# Mutating a nanobody against a RimI-like acetylase

The target was the ribosomal protein S18 acetylase RimI-like enzyme from Streptosporangiales.

Target sequence: MTVRPATRADIPELVRLREVLADRMAEDAGAPADDDWQEPYAKSLHERLGDPDVAVLVIDGDDGLAACGIGFIFQRFPGPGRWDGRFGYILGMATDPRHRRQGHGRAIMDALMSWYRDNDITRVDLHATSDGEPLYRSMGFTQPYPALTWLA

Starting nanobody, numbered sequentially along the chain: QVQLQESGGGLVQPGGSLRLSCAASGFTFSSYAMSWVRQAPGEGREWVSFISSGSLILYYADSVKGRFTIARDNVKNTLYLLMDSLKSDDTAVYYCARHKRKWSLYYDDEELYVWGQGTQVTVSS

A model of the two together, with the target as the first chain:
């Protein structure tokens, strides 16, 4: 099982895996998936592959991608413990249903966290689906404060 | 002194195998991502393979995928390239190179500050 960077050739499969994740997040949030998101998502991938503050990592499967995940580095105001103001955010963690229970999510997370460590990132946030939460908690993610969302 | 020294090149027949080694000194090898880059006569440089500091992220050029294996030994401070099923198109000088400490996922000559002197691989019948 090898984690590698995505290329632009992977975009159709990344969109497919994002559909798997979007259905799961809509179920958890109680909101329907937005059918118009796929083209903007593919365009953003095309533009952001190559950005040094973005990691799109994938695992190959038998017939397309088995899994993927995306790490961002964001800039905000510096503060105590984060003098450069940079922090990480992970999203797009998805595994093809045909490849579940093979450790793919853990492998992607280990690679992303290694990338963050190499970039001196000391805080990484994410929003977990119910399926992903046990993995992230086993890796030391916690919820020290309530997470609140405003939807217009 | 930061140094990288490649070895293990040579003359081999098509279908043959070689193992390249790159000995690293003068820096904390385990903290840096590493790459293999090759250059054939009269050609530009080609990014062959990449390995992250902990071996958790790997890259291979399409031209070598399935035939080459990158590895590292952070105890011995050594980078490896295992080359199988060699073809005449693999003939080149092979360099190991160190990425910046804060690295991106994309090859850029300016991201590779430290280069070895290279080792020649020649594949001919």
């Amino acid at each position: 099982m090898t984690v590698r960077p995505a290329t632009r050739a992977d975009i159709p499969e990344l969109v497919r895996l994002r559909e798997v994740l979007a259905d799961r997040m809509a179920e958890d949030a109680g909101a329907p998936a937005d059918d118009d998101w796929q083209e903007p998502y593919a365009k953003s991938l095309h533009e952001r592959l190559g950005d040094p503050d973005v990691a799109v990592l994938v695992i190959d499967g038998d017939d397309g991608l088995a899994a993927c995940g995306i790490g961002f580095i964001f800039q905000r105001f510096p503060g105590p413990g984060r003098w450069d103001g940079r922090f990480g955010y992970i999203l797009g963690m998805a595994t093809d249903p045909r490849h579940r229970r093979q450790g793919h999510g853990r492998a992607i997370m280990d690679a992303l966290m290694s990338w963050y460590r190499d970039n001196d990132i000391t805080r990484v946030d994410l929003h977990a689906t119910s399926d992903g939460e046990p993995l992230y908690r086993s890796m030391g993610f916690t919820q020290p404060y309530p997470a609140l969302t405003w939807l217009a | 002194q930061v140094q990288l020294q490649e070895s293990g090149g040579g003359l081999v027949q098509p279908g043959g195998s070689l193992r390249l080694s790159c000995a690293a000194s003068g820096f904390t090898f385990s903290s840096y991502a590493m790459s293999w880059v090759r250059q054939a006569p009269g050609e530009g440089r080609e990014w062959v393979s990449f390995i992250s500091s902990g071996s958790l992220i790997l890259y291979y050029a399409d031209s070598v995928k399935g035939r080459f294996t990158i590895a590292r030994d952070n105890v011995k401070n050594t980078l490896y390239l295992l080359m199988d099923s060699l073809k005449s198109d693999d003939t080149a000088v092979y360099y190991c190179a160190r990425h910046k400490r804060k690295w991106s996922l994309y090859y850029d000559d300016e991201e590779l500050y430290v280069w070895g002197q290279g080792t020649q691989v020649t594949v001919s019948s």

All structures and binding outcomes described here were predicted computationally, not measured.

## 1. Y107I

The first candidate carried Y107I in the nanobody's CDR3, where the tyrosine had no steady contact with the target. Predicted affinity rose, and this candidate became the reference, the design to build on and compare against.

I107 packed against target P5 and T7, probably because a compact aliphatic group fitted there better than a ring. The pose also shifted: binder F50 reached target P5, binder Y59 met target R4, and binder R101 hydrogen-bonded to the backbone of target G50. Binder K102 moved away from the like-charged target R86, while some packing on target W115 and P52 was lost.

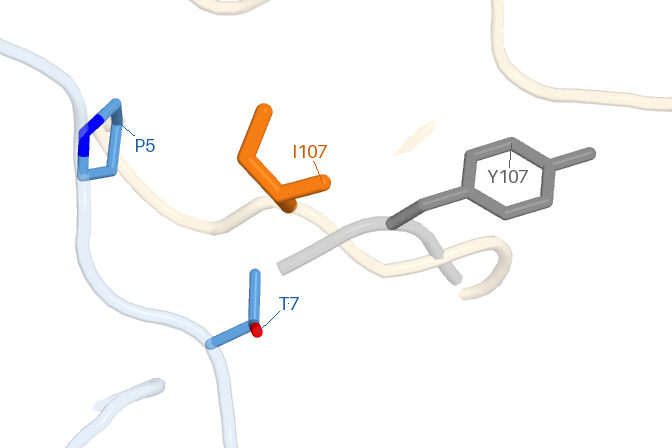
Y107I near target P5 and T7, with the old binder laid onto the new pose, the old side chain gray, the new one orange and target residues blue. Throughout, dashed lines are the polar contacts of just the one model drawn; the description keeps to bonds found in a majority of the models.

## 2. L56K

In CDR2, L56K replaced a leucine resting on target A111. The modelled interaction got stronger, and the mutation was kept.

K56 lay against target S114 instead. Lysine may have suited this polar spot on the helix because its long stem can pack while its charged tip stays in water.

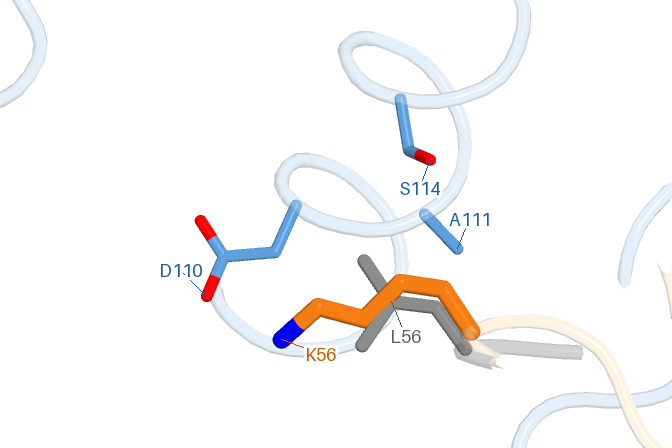
L56K beside target D110, A111 and S114.

## 3. F50Y/W103Y/I107L

This candidate combined F50Y/W103Y/I107L. Binder F50 and I107 had both touched target P5, while W103 lay against target D118 and N119. The combination was predicted to bind better and became the reference.

Y50 stayed on target P5, Y103 touched only D118, and L107 covered P5 and T7. A smaller ring at the polar patch or a better aliphatic fit could have helped, but no single mutation could be credited.

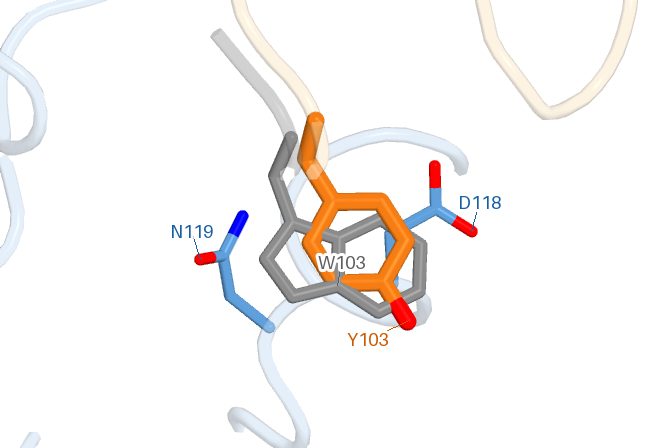
W103Y beside target D118 and N119.

## 4. L107P

L107P put proline in place of the leucine covering target P5 and T7. Predicted affinity fell sharply, so leucine stayed.

P107 made no steady contact and the pose shifted. Binder K65 lost its salt bridge to target D60 and approached the positively charged target R4. Binder Y106 found new contacts, but Y59 and R101 lost theirs. Proline probably both removed useful packing and constrained the loop.

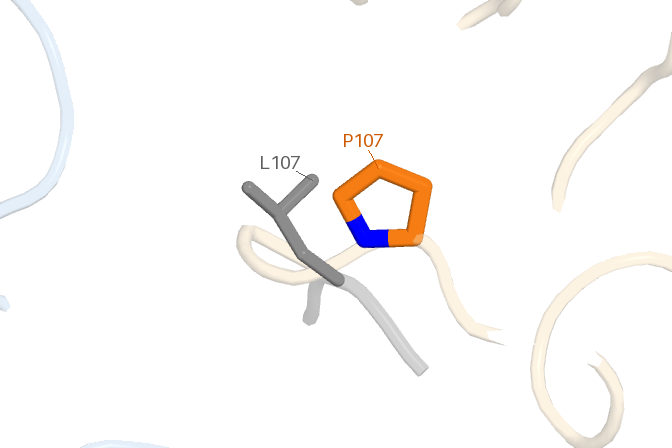
L107P with the old binder laid onto the new pose and no target residue near enough to be drawn.

## 5. L105M

Binder L105, which sat against target P5, A55 and W115, was changed by L105M. The mutation was predicted to be deleterious and was dropped.

M105 still reached target A55 and W115 but exchanged P5 for target L57. Both side chains are hydrophobic, so the difference may have come from shape, with branched leucine fitting better than flexible methionine.

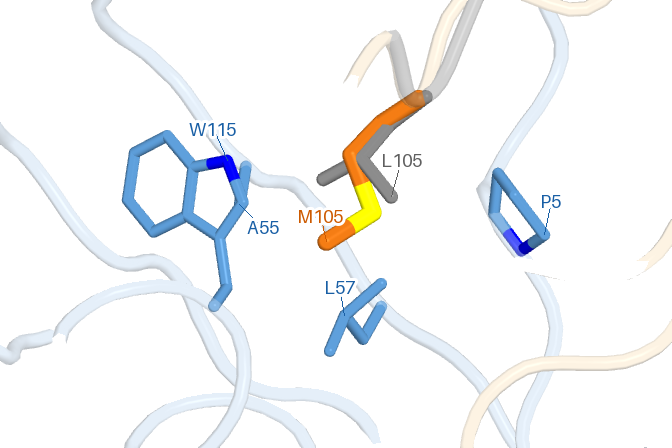
L105M among target P5, A55, L57 and W115.

## 6. Y103N

Y103N exchanged the CDR3 tyrosine lying on target D118 for asparagine. It was predicted to be beneficial and entered the reference.

N103 packed against target D118 and N119, hydrogen-bonding to the D118 backbone and to N119. The backbone of binder G54 also gained a bond to D118, although binder L58 left target T2. A small amide seemed to match this polar helix end better than an aromatic ring.

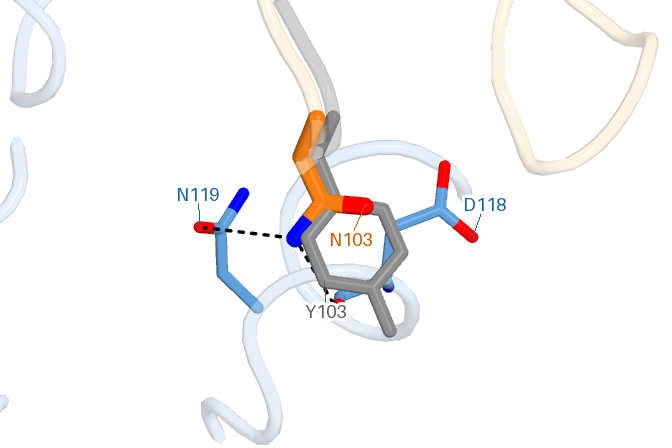
Y103N next to target D118 and N119.

## 7. N103A

N103A removed the amide that bonded to target D118 and N119. The modelled interaction got weaker, and asparagine was retained.

A103 still touched D118, and its backbone bonded to target W115. However, the asparagine's hydrogen bonds vanished, as did those from binder G54 and R101. This suggested that polar bonding mattered at position 103, beyond small size alone.

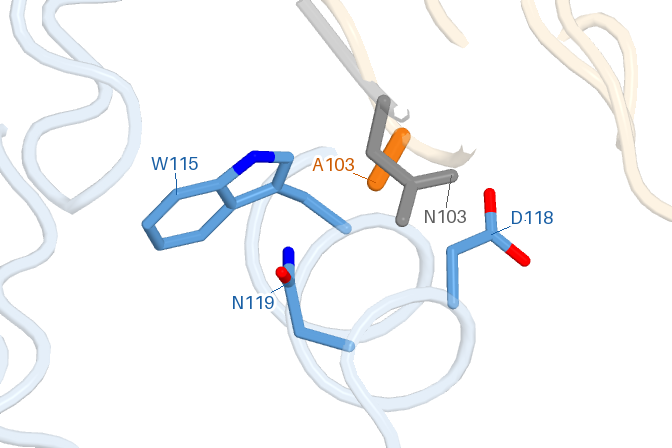
N103A with target W115, D118 and N119.

## 8. I57T

The mutation I57T altered a CDR2 isoleucine nestled among target R4, P5, L57 and A111. This candidate was predicted to bind far worse and was set aside.

No reliable bound arrangement emerged, so the threonine's contacts could not be read. Threonine keeps isoleucine's branching but is smaller and carries a hydroxyl, which was probably costly to bury in this largely nonpolar site.

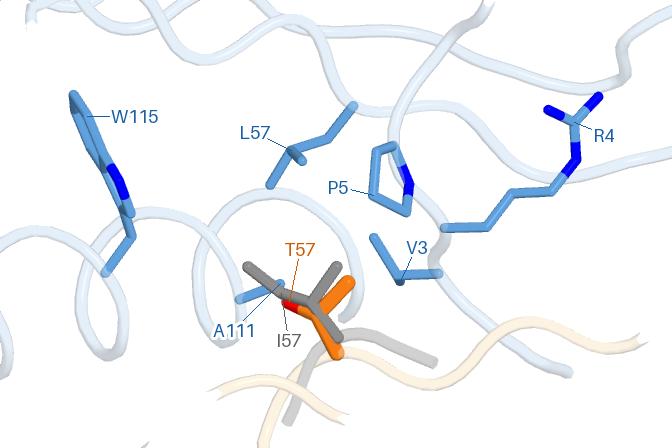
I57T laid onto the earlier design's pose, among target residues including R4, P5, L57 and A111.

## 9. G54A

G54A added a methyl group to the CDR2 glycine whose backbone bonded to target D118. Predicted affinity fell, leaving the reference unchanged.

A54 only grazed target S114 and D118, the hydrogen bond was gone, and binder N103 no longer packed against target N119. Having no side chain may have let glycine bring the loop close to the helix.

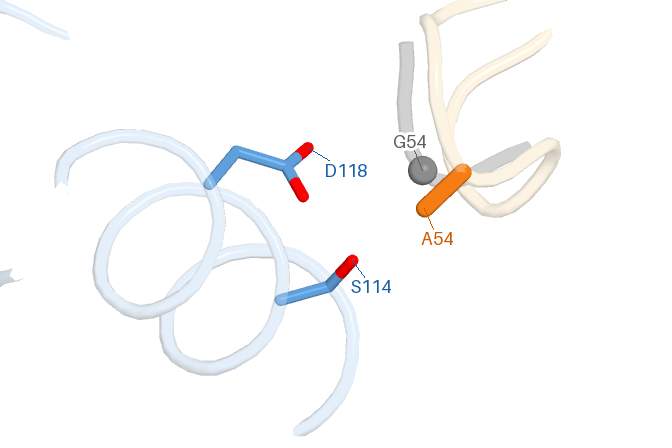
G54A near target S114 and D118.

## 10. R101K/N103Y/Y106P

Three CDR3 mutations came together in R101K/N103Y/Y106P. Binder R101 had bonded to the backbone of target G50, and N103 to target D118 and N119. Binder Y106 had bonded to target R8 while resting on L49 and G50. The set was predicted to be severely damaging and was not kept.

The nanobody could not be placed with confidence. Tyrosine at 103 had already fared worse than asparagine, and proline may have distorted the loop, but each mutation's share remained unknown.

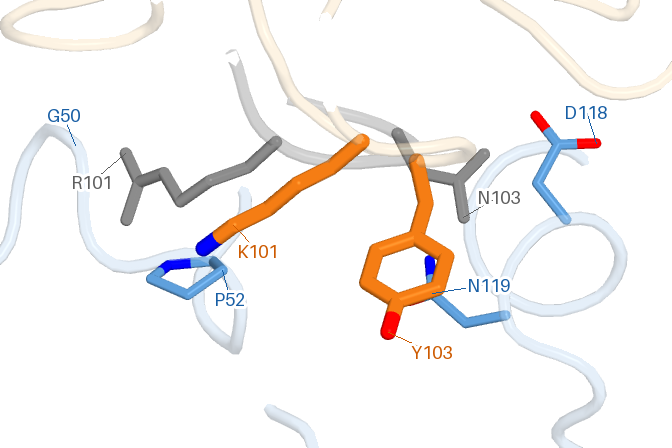
N103Y and R101K with target G50, P52, D118 and N119.

## 11. G54L

G54L placed leucine at the glycine that offered its backbone to target D118. The modelled interaction became much weaker, and glycine remained.

L54 pressed against D118 without forming the hydrogen bond. Taken with alanine, this suggested a penalty that grew with side-chain size, perhaps worsened by putting hydrocarbon beside a carboxylate.

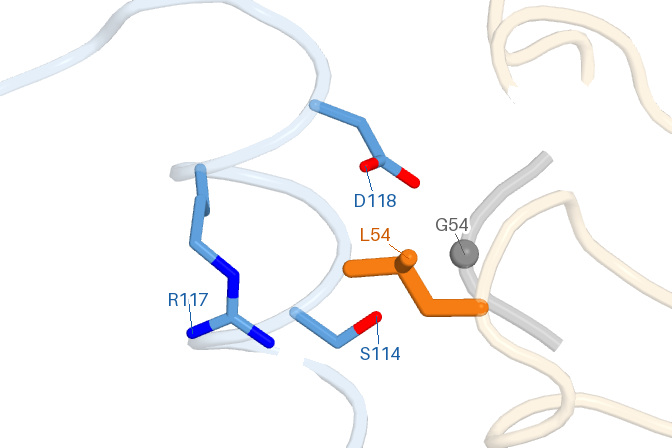
G54L beside target S114, R117 and D118.

## 12. I57Q

With I57Q, glutamine replaced the binder isoleucine contacting target R4, P5, L57 and A111. Predicted affinity dropped steeply, so the reference stood.

As with threonine, there was no dependable pose to inspect. Two polar replacements of different lengths had now behaved alike, pointing to a need for hydrophobic packing here.

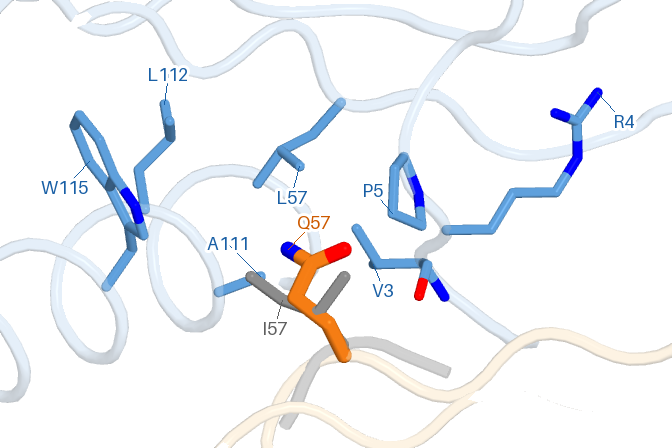
I57Q laid onto the earlier design's pose, among target residues including P5, L57, A111 and W115.

## 13. R101Y

R101Y swapped the arginine bonded to the backbone of target G50 for tyrosine. The candidate was predicted to bind worse and went no further.

Y101 found no steady partner, and binder Y106 lost its hydrogen bond to target R8. The rigid ring may have unsettled neighbouring parts of CDR3.

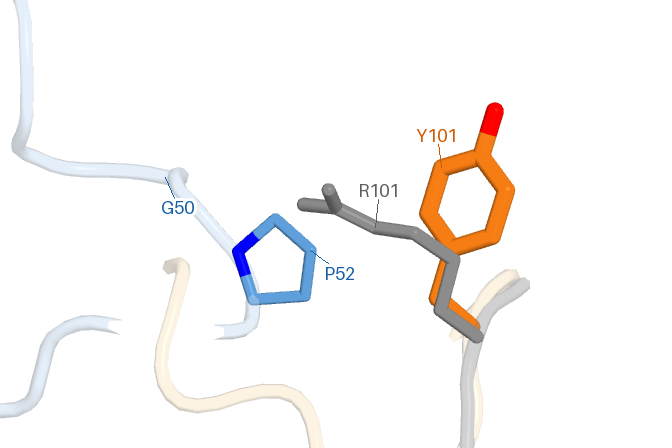
R101Y near target G50 and P52.

## 14. L58Y

L58Y changed a CDR2 residue whose backbone paired with that of target V3. It was predicted to be strongly deleterious, and leucine was kept.

The bound position became uncertain. The earlier contact did not explain this, since tyrosine can make the same backbone bond, though a bulkier side chain might have hindered the pairing.

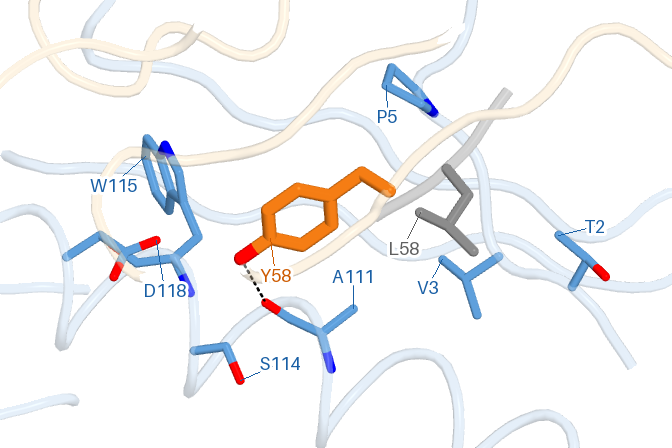
L58Y with target residues including T2, V3 and P5.

## 15. R101T

R101T shortened the side chain that reached the backbone of target G50. The mutation was predicted to be neutral, and the reference kept arginine.

T101 merely brushed target P52. The bond to G50 therefore appeared dispensable, and the earlier tyrosine penalty more likely reflected the ring than the missing arginine.

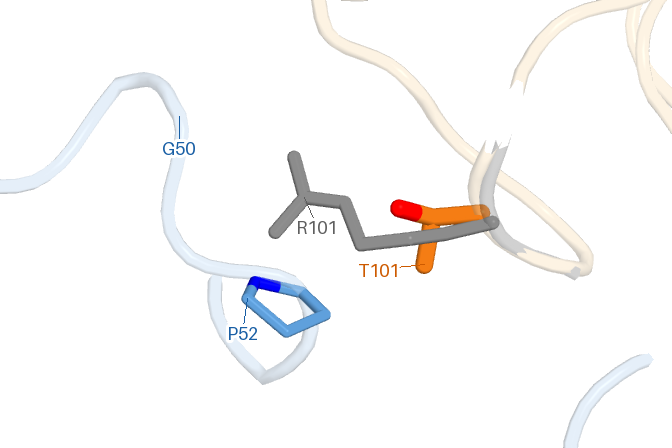
R101T near target G50 and P52.

## 16. Y50I

Y50I replaced the CDR2 ring lying against target P5. Predicted affinity fell a long way, and tyrosine stayed.

I50 had no steady target contact. Binder R101 and Y106 lost their hydrogen bonds to target G50 and R8, despite some new packing elsewhere. Aromatic faces pack well on proline, and isoleucine probably lacked the reach that phenylalanine and tyrosine shared.

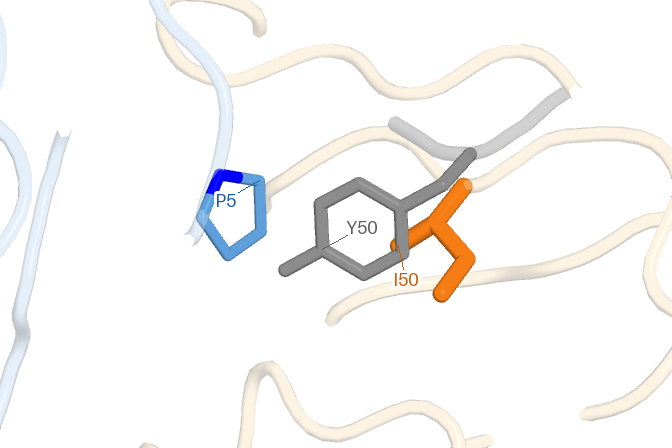
Y50I beside target P5.

## 17. Y50F/L58F/Y106D

Y50F/L58F/Y106D changed, respectively, the ring on target P5, the residue paired with target V3, and the tyrosine contacting target R8, L49 and G50. The modelled interaction got far weaker, and none of the three was adopted.

F50 still met P5, and F58 kept its backbone bond while touching target T2. D106 retained only G50. Binder L107 also came off target P5 and T7, and binder N103 stopped packing on target N119. Losing the ring at 106 was a plausible cause, but no candidate isolated it.

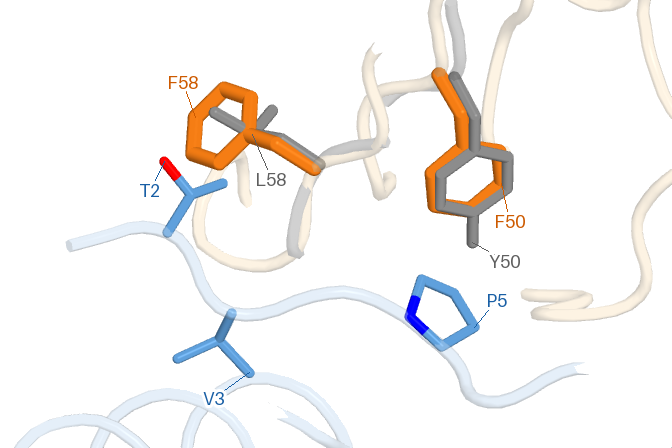
L58F and Y50F with target T2, V3 and P5.

## What the predictions favored

Candidate 6 was the best overall. It differed from the start by F50Y/L56K/W103N/Y107L and was predicted to bind far better, with a confidently modelled interface.

Its sequence: QVQLQESGGGLVQPGGSLRLSCAASGFTFSSYAMSWVRQAPGEGREWVSYISSGSKILYYADSVKGRFTIARDNVKNTLYLLMDSLKSDDTAVYYCARHKRKNSLYLDDEELYVWGQGTQVTVSS

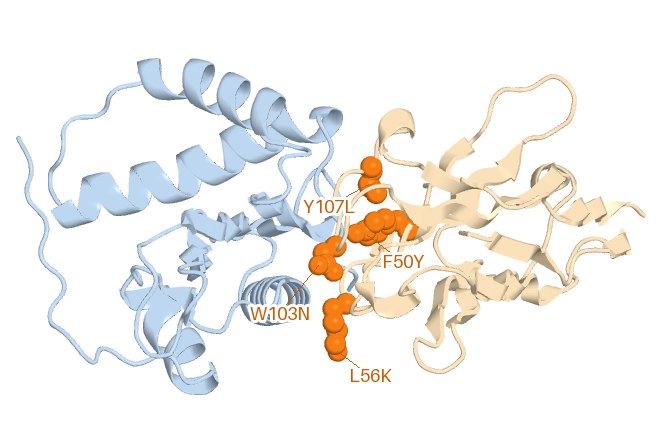
The whole final complex, with the target pale blue, the binder pale orange and side chains that differ from the start as orange spheres.

The predictions favored hydrophobic packing around target P5, supplied by an aromatic ring at binder position 50, isoleucine at 57, leucine at 105 and an aliphatic residue such as leucine at 107. At target D118 and N119 they favored small hydrogen-bonding partners, namely binder N103, the backbone of G54 and the unvaried S53. Nearby, lysine was preferred over leucine at binder position 56.

Binder L58, paired with target V3, and binder Y106, against target R8, L49 and G50, also seemed worth preserving, although Y106 was changed only in combinations. Position 101 accepted arginine or threonine. The binder changes to avoid were polar residues at 57, added bulk at 54, isoleucine at 50, methionine at 105, tyrosine at 58 or 101, and proline at 107.